# Mutating a nanobody against a Salmonella pilus biosynthesis protein

The target is a toxin co-regulated pilus biosynthesis Q family protein from Salmonella enterica, possibly a single domain of it.

Target sequence: MSTPTPQLTGTPVKALSSGPEWKAAAGITLQESLTAWAEKADCPNGGHWIVIWQTPVDYLVEAPLTFRGSFESALDQVFDLYRPAEKRLYAEASRAQCLVSVTGRPVDR

Starting nanobody: QVQLVESGGGLVQPGRSLRLSCAASGYDSIIGKRAWYRQAPGKQRELVASINSDGIPYYADSVKGRFTISRDNGKNTVYLQMNSLKPEDTAVYYCNVGAADYWGQGTQVTVSS

In silico complex, binder last:
Amino acid sequence: MSTPTPQLTGTPVKALSSGPEWKAAAGITLQESLTAWAEKADCPNGGHWIVIWQTPVDYLVEAPLTFRGSFESALDQVFDLYRPAEKRLYAEASRAQCLVSVTGRPVDR
Amino acid sequence: QVQLVESGGGLVQPGRSLRLSCAASGYDSIIGKRAWYRQAPGKQRELVASINSDGIPYYADSVKGRFTISRDNGKNTVYLQMNSLKPEDTAVYYCNVGAADYWGQGTQVTVSS
Repeated sequence: MSTPTPQLTGTPVKALSSGPEWKAAAGITLQESLTAWAEKADCPNGGHWIVIWQTPVDYLVEAPLTFRGSFESALDQVFDLYRPAEKRLYAEASRAQCLVSVTGRPVDR
Repeated sequence: QVQLVESGGGLVQPGRSLRLSCAASGYDSIIGKRAWYRQAPGKQRELVASINSDGIPYYADSVKGRFTISRDNGKNTVYLQMNSLKPEDTAVYYCNVGAADYWGQGTQVTVSS
């Protein structure tokens, strides 16, 4: 698999689609999109999240993406979307540090 | 070190129930869709059920209506309640954390007369 096929619109219409929206515009990178989401996302420690991008791998968003739900769910959805990508991205999010760490390989496995 | 440990497998007669558990240790991430996969001998591993960070489940058509996935974030544990078990449910069941791609060692479920 080379590049995942992004959805033009990510969220079907139904009651479970309520909640905040998380959008990645076409023409920006995944790293830029997630960094912007994190800046808007409240963290349990009273601030906002910060993304630490620890891989040279990044992807250009080729069509608009929209996800609904919590910040955590949006992260789950986007990394699920990019699972088939040739150079897969992996992520963990520490609530204690309010950091999202993105890597190019599974951590210590 | 992250470890995922499945439990609750066993040998049961058709029509009976089992409840699988997957306890995570060393994993302190708020993200990570939890999933159960299964693999029968000679077959590819297949998704059975998943539950996202908002608690929204997904089920494969073959188990919908019979299996229920749930999670207890306080115990860092995910469960799979398996009702009305059939011989075709026989497999090793693995739990998974999606975004970080952690896997457990698997627990055997055998449904046989």

The site spans a helix carrying target Glu72, Asp76 and Asp80, a strand from Tyr90 to Ala93, and loops bearing Arg88 and Arg95. Numbering is sequential along each chain, not by antibody convention.

All structures and binding effects here are model predictions, and experiments might disagree. Each variant is compared with the parent sequence, the best design up to that point.

## Tyr27 to Ser, Ala99 to Ile

Q: What do these CDR1 and CDR3 mutations do?

A: Predicted affinity rises sharply, and both are kept. Ser27 gives up tyrosine's contact with target Glu92. Ile99 retains a backbone hydrogen bond to target Ala91 and adds packing against Leu75, Phe79 and Ala91. Covering that hydrophobic patch plausibly helps, though neither mutation is tested alone.

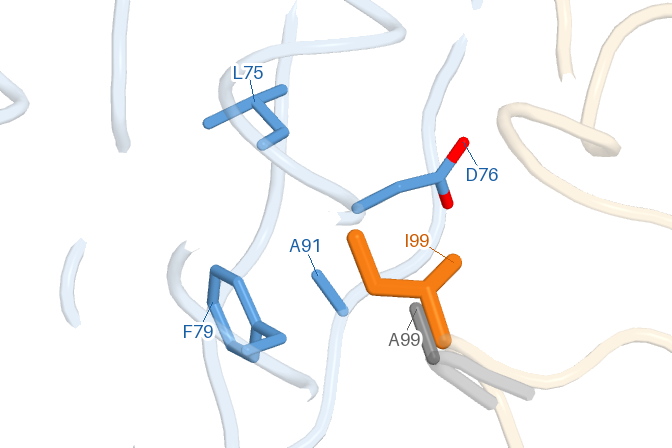
Ala99 to Ile, with the old side chain gray, the new orange, and target residues including Leu75, Phe79 and Ala91 blue. Here and below, any dashes link polar atoms that lie close in one sampled model; a bond that most other predictions lack is treated as absent in the text.

## Ser27 to Asn, Ile30 to Trp

Q: How do larger CDR1 side chains fare?

A: The variant underperforms in silico. Asn27 makes no lasting contact, while Trp30 trades a backbone bond to target Arg95 for contacts with Glu72, Leu75, Ala93 and Arg95. This richer interface leaves the decline unexplained.

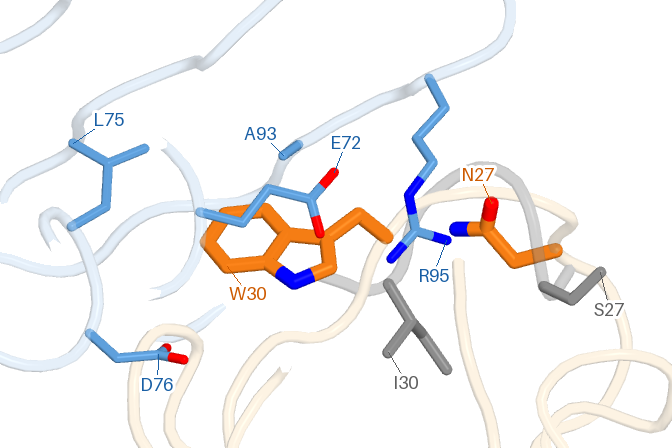
Ile30 to Trp and Ser27 to Asn, with target Glu72, Leu75, Ala93 and Arg95.

## Ser29 to Asp, Ala100 to Ser, Tyr102 to Arg

Q: What follows from adding charges and a hydroxyl?

A: Predicted affinity increases, and all three carry forward. Asp29 exchanges a backbone bond to target Ala93 for a salt bridge with Arg95. Ser100 keeps its backbone bond to target Ala91 and touches Glu92. Where tyrosine hydrogen-bonded to target Glu92, Arg102 forms salt bridges with Glu92 and Asp108. Complementary charge is a likely contributor.

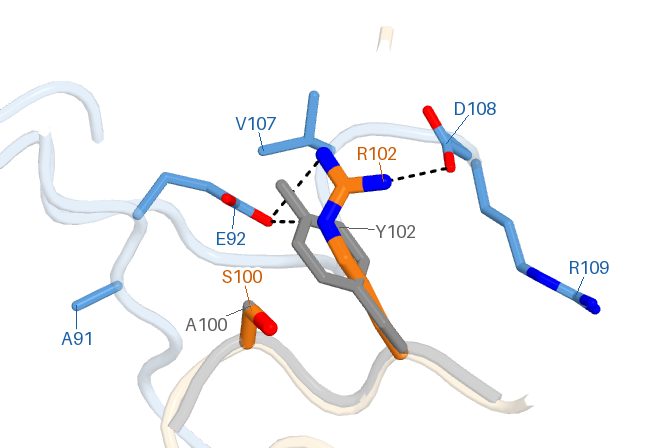
Ala100 to Ser and Tyr102 to Arg, with target Ala91, Glu92 and Asp108.

## Ser100 to Tyr

Q: What does an aromatic ring do here in CDR3?

A: It is predicted to weaken binding greatly. Tyr100 reaches the backbone of target Ala93 but loses the backbone bond to Ala91, suggesting that its bulk disturbs pairing with the strand.

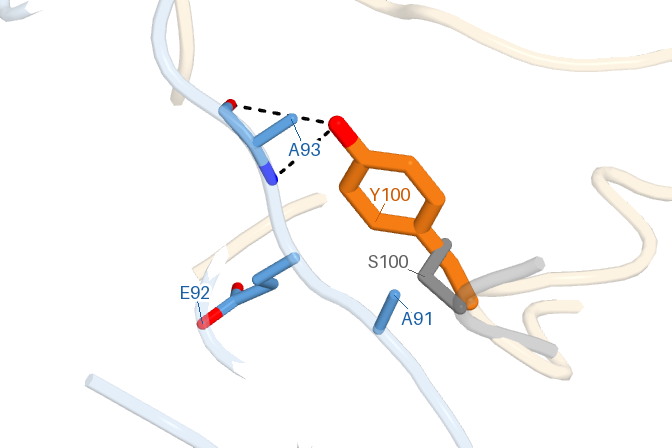
Ser100 to Tyr, with target Ala91, Glu92 and Ala93.

## Ile31 to Leu, Ser53 to Lys, Gly98 to Asp

Q: What happens when each CDR changes?

A: Predicted affinity falls steeply, and the model cannot place the nanobody reliably. In the parent, Ile31 rests against target Glu72, Ala93 and Arg95, Ser53 hydrogen-bonds to target Asp76, and Gly98's backbone bonds to target Arg88. Any of the three mutations could be responsible.

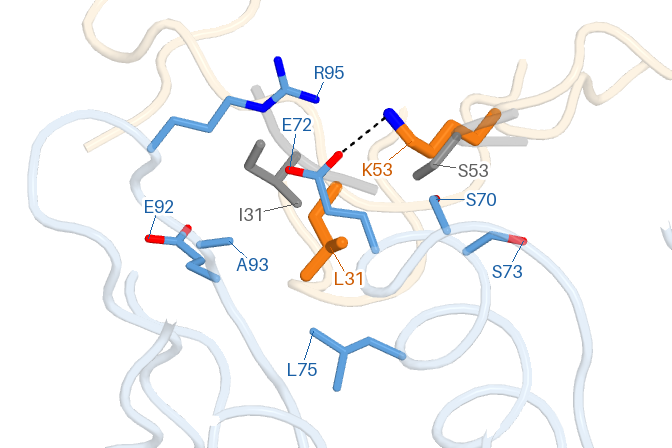
Ile31 to Leu and Ser53 to Lys, with target Glu72, Ser73 and Arg95.

## Gly32 to Tyr, Lys33 to His

Q: How do rings facing the target helix fare?

A: The variant is far inferior by the score and has no dependable pose. Histidine, mostly neutral, would poorly replace Lys33's salt bridge to target Asp80, and tyrosine may crowd a spot where glycine only grazes target Asp76.

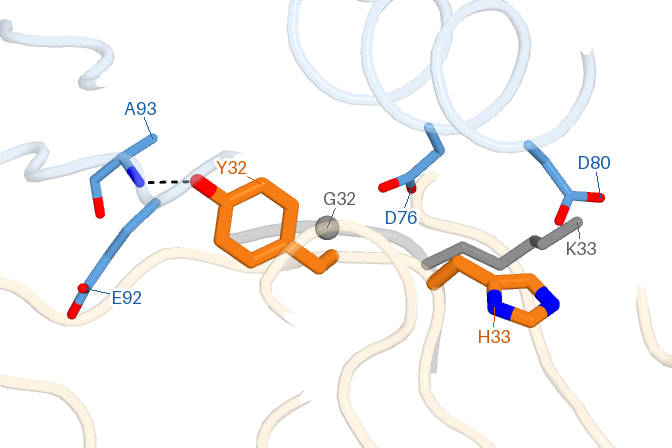
Gly32 to Tyr and Lys33 to His, with target Asp76 and Asp80.

## Ile31 to Trp, Tyr58 to Phe, Asp101 to Tyr

Q: What comes of these aromatic substitutions across the CDRs?

A: Predicted affinity decreases markedly. The nanobody shifts, Trp31 loses touch with target Ala93, and position 58 stays off the interface. Tyr101 lies against target Tyr90 and Pro106 but cannot make aspartate's salt bridge to Arg88, one possible cost.

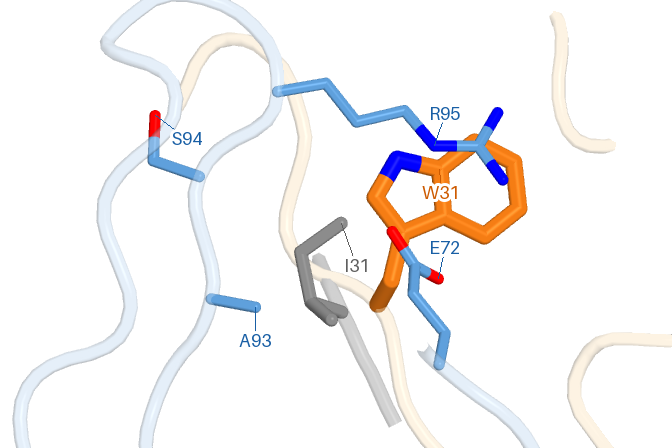
Ile31 to Trp, with target Glu72, Ala93 and Arg95.

## Tyr58 to Val, Asp101 to Asn

Q: What about a smaller CDR2 residue and a CDR3 amide?

A: The pair underperforms badly in silico. Asn101 still touches target Arg88 and Tyr90, but without the salt bridge. Lost charge is a reasonable suspect, although Val58, which makes no steady contact, could act indirectly.

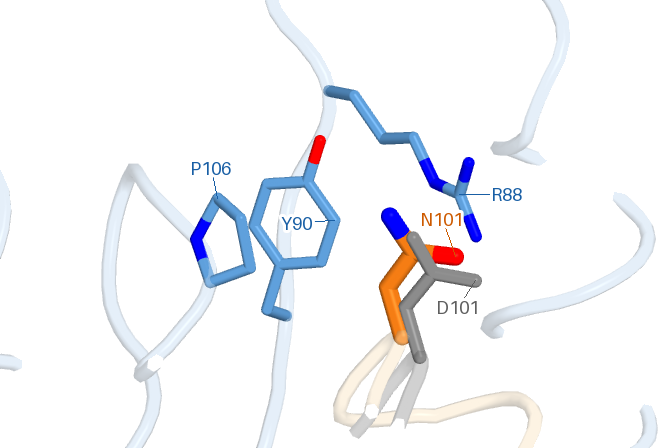
Asp101 to Asn, with target Arg88, Tyr90 and Pro106.

## Asp28 to Asn, Ser100 to Thr

Q: How do these conservative CDR1 and CDR3 mutations fare?

A: Predicted affinity falls a long way. Asn28 loses aspartate's hydrogen bond to target Ser94, while Thr100 keeps serine's contacts. The binder's Asp101 also parts from target Arg88, so the cost may be indirect.

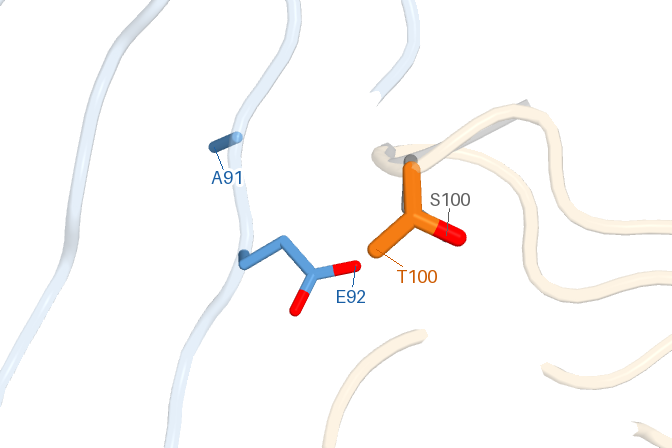
Ser100 to Thr, with target Ala91 and Glu92.

## Ser100 to Lys, Arg102 to Lys

Q: What do two lysines in CDR3 do?

A: They are predicted to weaken binding substantially. Lys100 gains a salt bridge to target Glu92 but loses the Ala91 backbone bond, and Lys102 makes neither of arginine's salt bridges. Positive charge alone seems insufficient without the geometry.

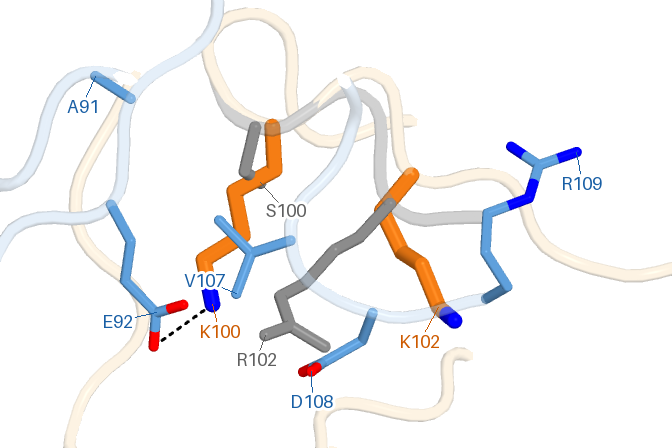
Ser100 to Lys and Arg102 to Lys, with target Ala91, Glu92 and Asp108.

## Asp28 to Trp

Q: What is the effect of this single CDR1 mutation?

A: Predicted affinity decreases. Trp28 leaves target Ser94 for Glu92, while the binder's Ser100 loses its Glu92 contact and framework Arg71 nears the like-charged target Arg95. These rearrangements may outweigh the new packing.

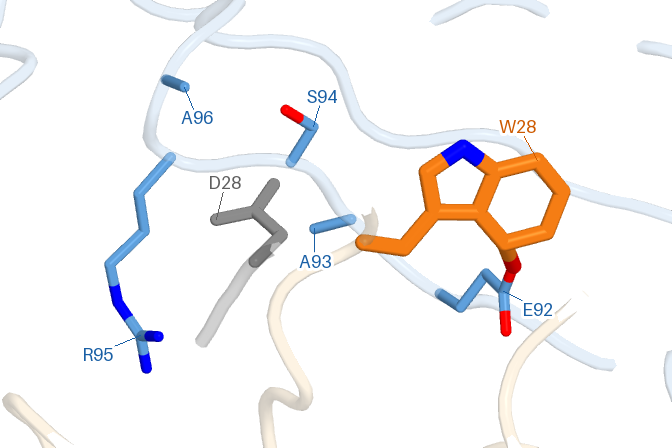
Asp28 to Trp, with target Glu92, Ser94 and Arg95.

## Ile31 to Met, Gly98 to Ile, Arg102 to Asp

Q: How does a charge reversal fare alongside two hydrophobic substitutions?

A: The variant is much inferior by the score, and its placement is uncertain. Asp102 would probably repel target Glu92 and Asp108, arginine's former partners, but Met31 or Ile98 may also contribute.

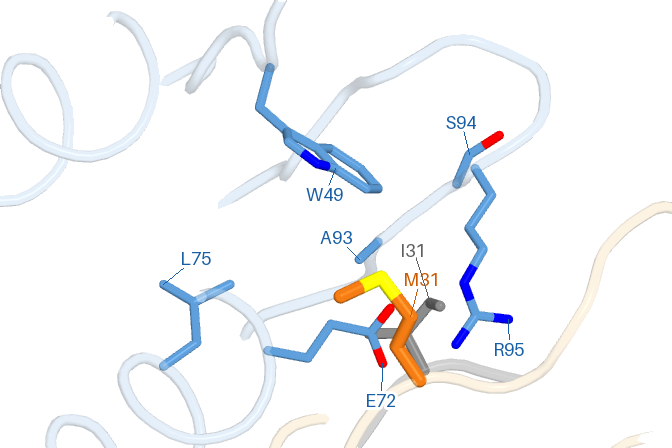
Ile31 to Met, with target Glu72, Ala93 and Arg95.

## Asp28 to Trp, Ile99 to Val, Ser100 to Val

Q: What if two CDR3 valines accompany Trp28?

A: Predicted affinity falls heavily, and no reliable pose emerges. The drop exceeds that for Trp28 alone, hinting that the valines suit the target's Phe79 and Ala91 region less well than Ile99 and Ser100.

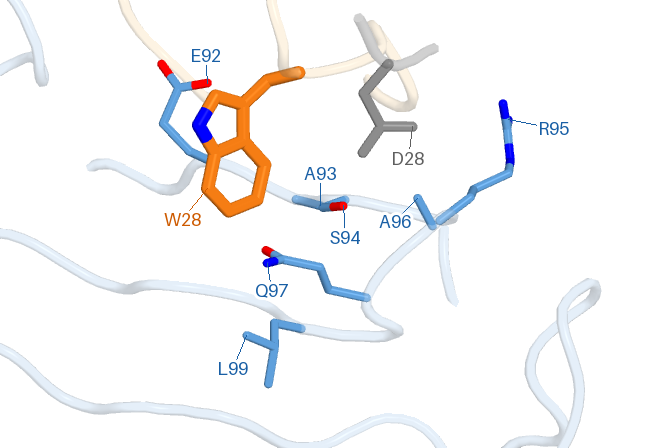
Asp28 to Trp, with the variant laid onto the parent's pose near target Glu92, Ser94 and Arg95.

## Ile31 to Val

Q: What does removing one carbon in CDR1 do?

A: The variant outperforms in silico and becomes the parent sequence. Val31 keeps isoleucine's contacts with target Glu72, Ala93 and Arg95, perhaps fitting more easily, though the contacts do not explain the gain. The binder's Asp28 releases target Ser94, so that bond appears dispensable.

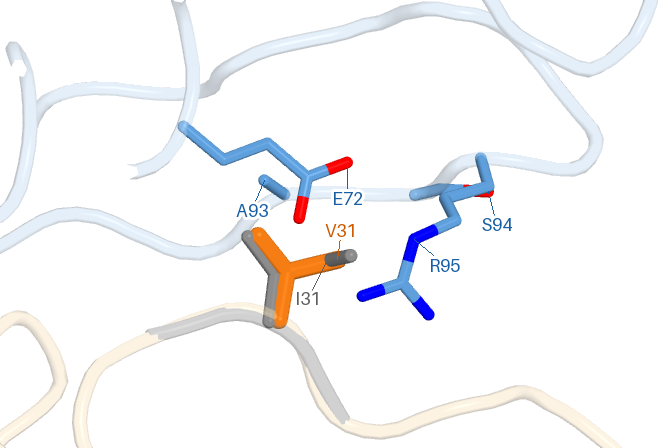
Ile31 to Val, with target Glu72, Ala93 and Arg95.

## Gly32 to Asn, Asp101 to Glu

Q: How do longer polar side chains in CDR1 and CDR3 fare?

A: They are predicted to weaken binding. Glu101 keeps the salt bridge to target Arg88 but swaps one with Arg109 for Arg83. Asn32 hydrogen-bonds to target Asp76 and Ala93, while the binder's Ser53 loses its Asp76 bonds, possibly a poor exchange.

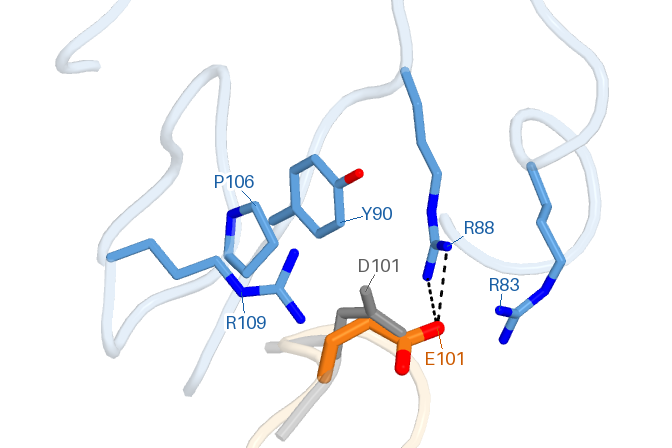
Asp101 to Glu, with target Arg83, Arg88 and Arg109.

## Ile30 to His

Q: What does a polar ring do at this CDR1 position?

A: Predicted affinity falls sharply. Both residues only brush target Arg95, so direct contacts offer little explanation. Isoleucine may help shape the loop.

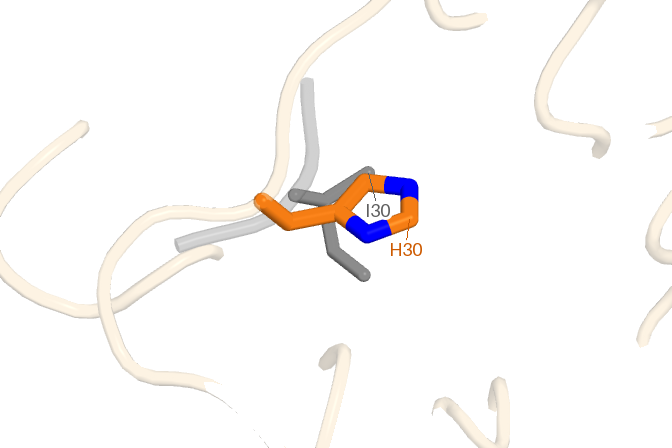
Ile30 to His, with no target residue close enough to be drawn.

## Asn52 to Pro, Asp54 to Trp

Q: What follows from these CDR2 mutations?

A: The variant strongly underperforms in silico. The pose moves, and Pro52 loses asparagine's faint contact with the target helix. Trp54 lies against target Leu16, Ser73 and Gln77, which apparently fails to replace aspartate's hydrogen bonds to Ser70 and Ser73, though proline may also distort the loop.

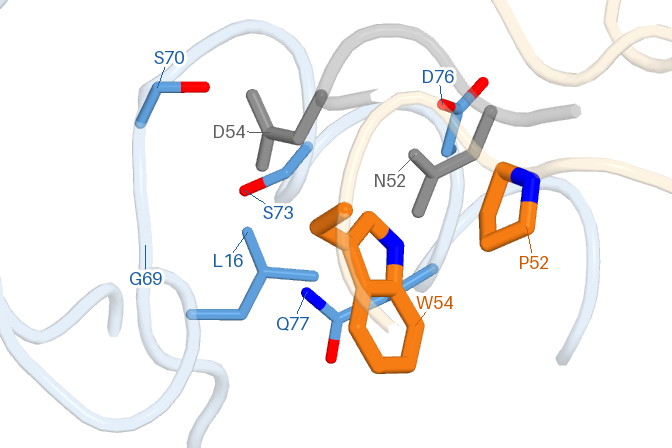
Asn52 to Pro and Asp54 to Trp, with target Leu16, Ser70, Ser73 and Gln77.

## What this target wants

The best design carries Ser27, Asp29, Val31, Ile99, Ser100 and Arg102. It has a confidently modelled interface and is predicted to bind far more strongly than the start.

Final sequence: QVQLVESGGGLVQPGRSLRLSCAASGSDDIVGKRAWYRQAPGKQRELVASINSDGIPYYADSVKGRFTISRDNGKNTVYLQMNSLKPEDTAVYYCNVGISDRWGQGTQVTVSS

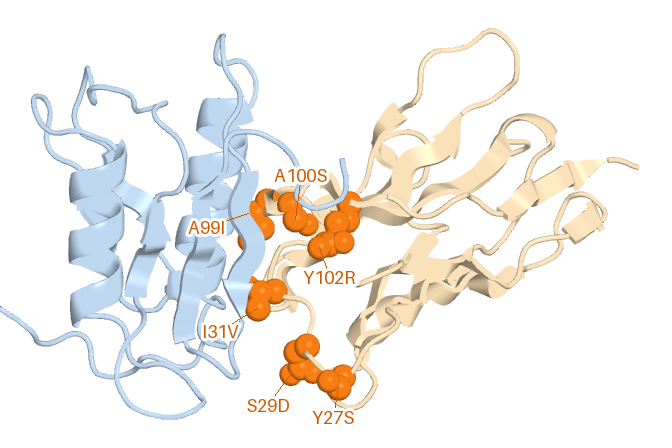
The final complex, with the target pale blue, the binder pale orange and side chains that differ from the start as orange spheres.

The predictions favor a CDR3 whose backbone pairs with target Ala91, with hydrophobic Ile99 against target Phe79 and a small Ser100 beside it. Around this they favor matched charges, pairing binder Asp29 with target Arg95, Lys33 with Asp80, Asp101 with Arg88 and Arg109, and Arg102 with Glu92 and Asp108. Along the target helix, they favor compact Val31 against Glu72, Ser53 hydrogen-bonding to Asp76, and Asp54 to Ser70 and Ser73.

They disfavor rings at binder positions 28, 30 and 100. On weaker evidence from combined mutations, they also disfavor enlarging Gly32 or Gly98 and removing the charges at 33, 54, 101 or 102.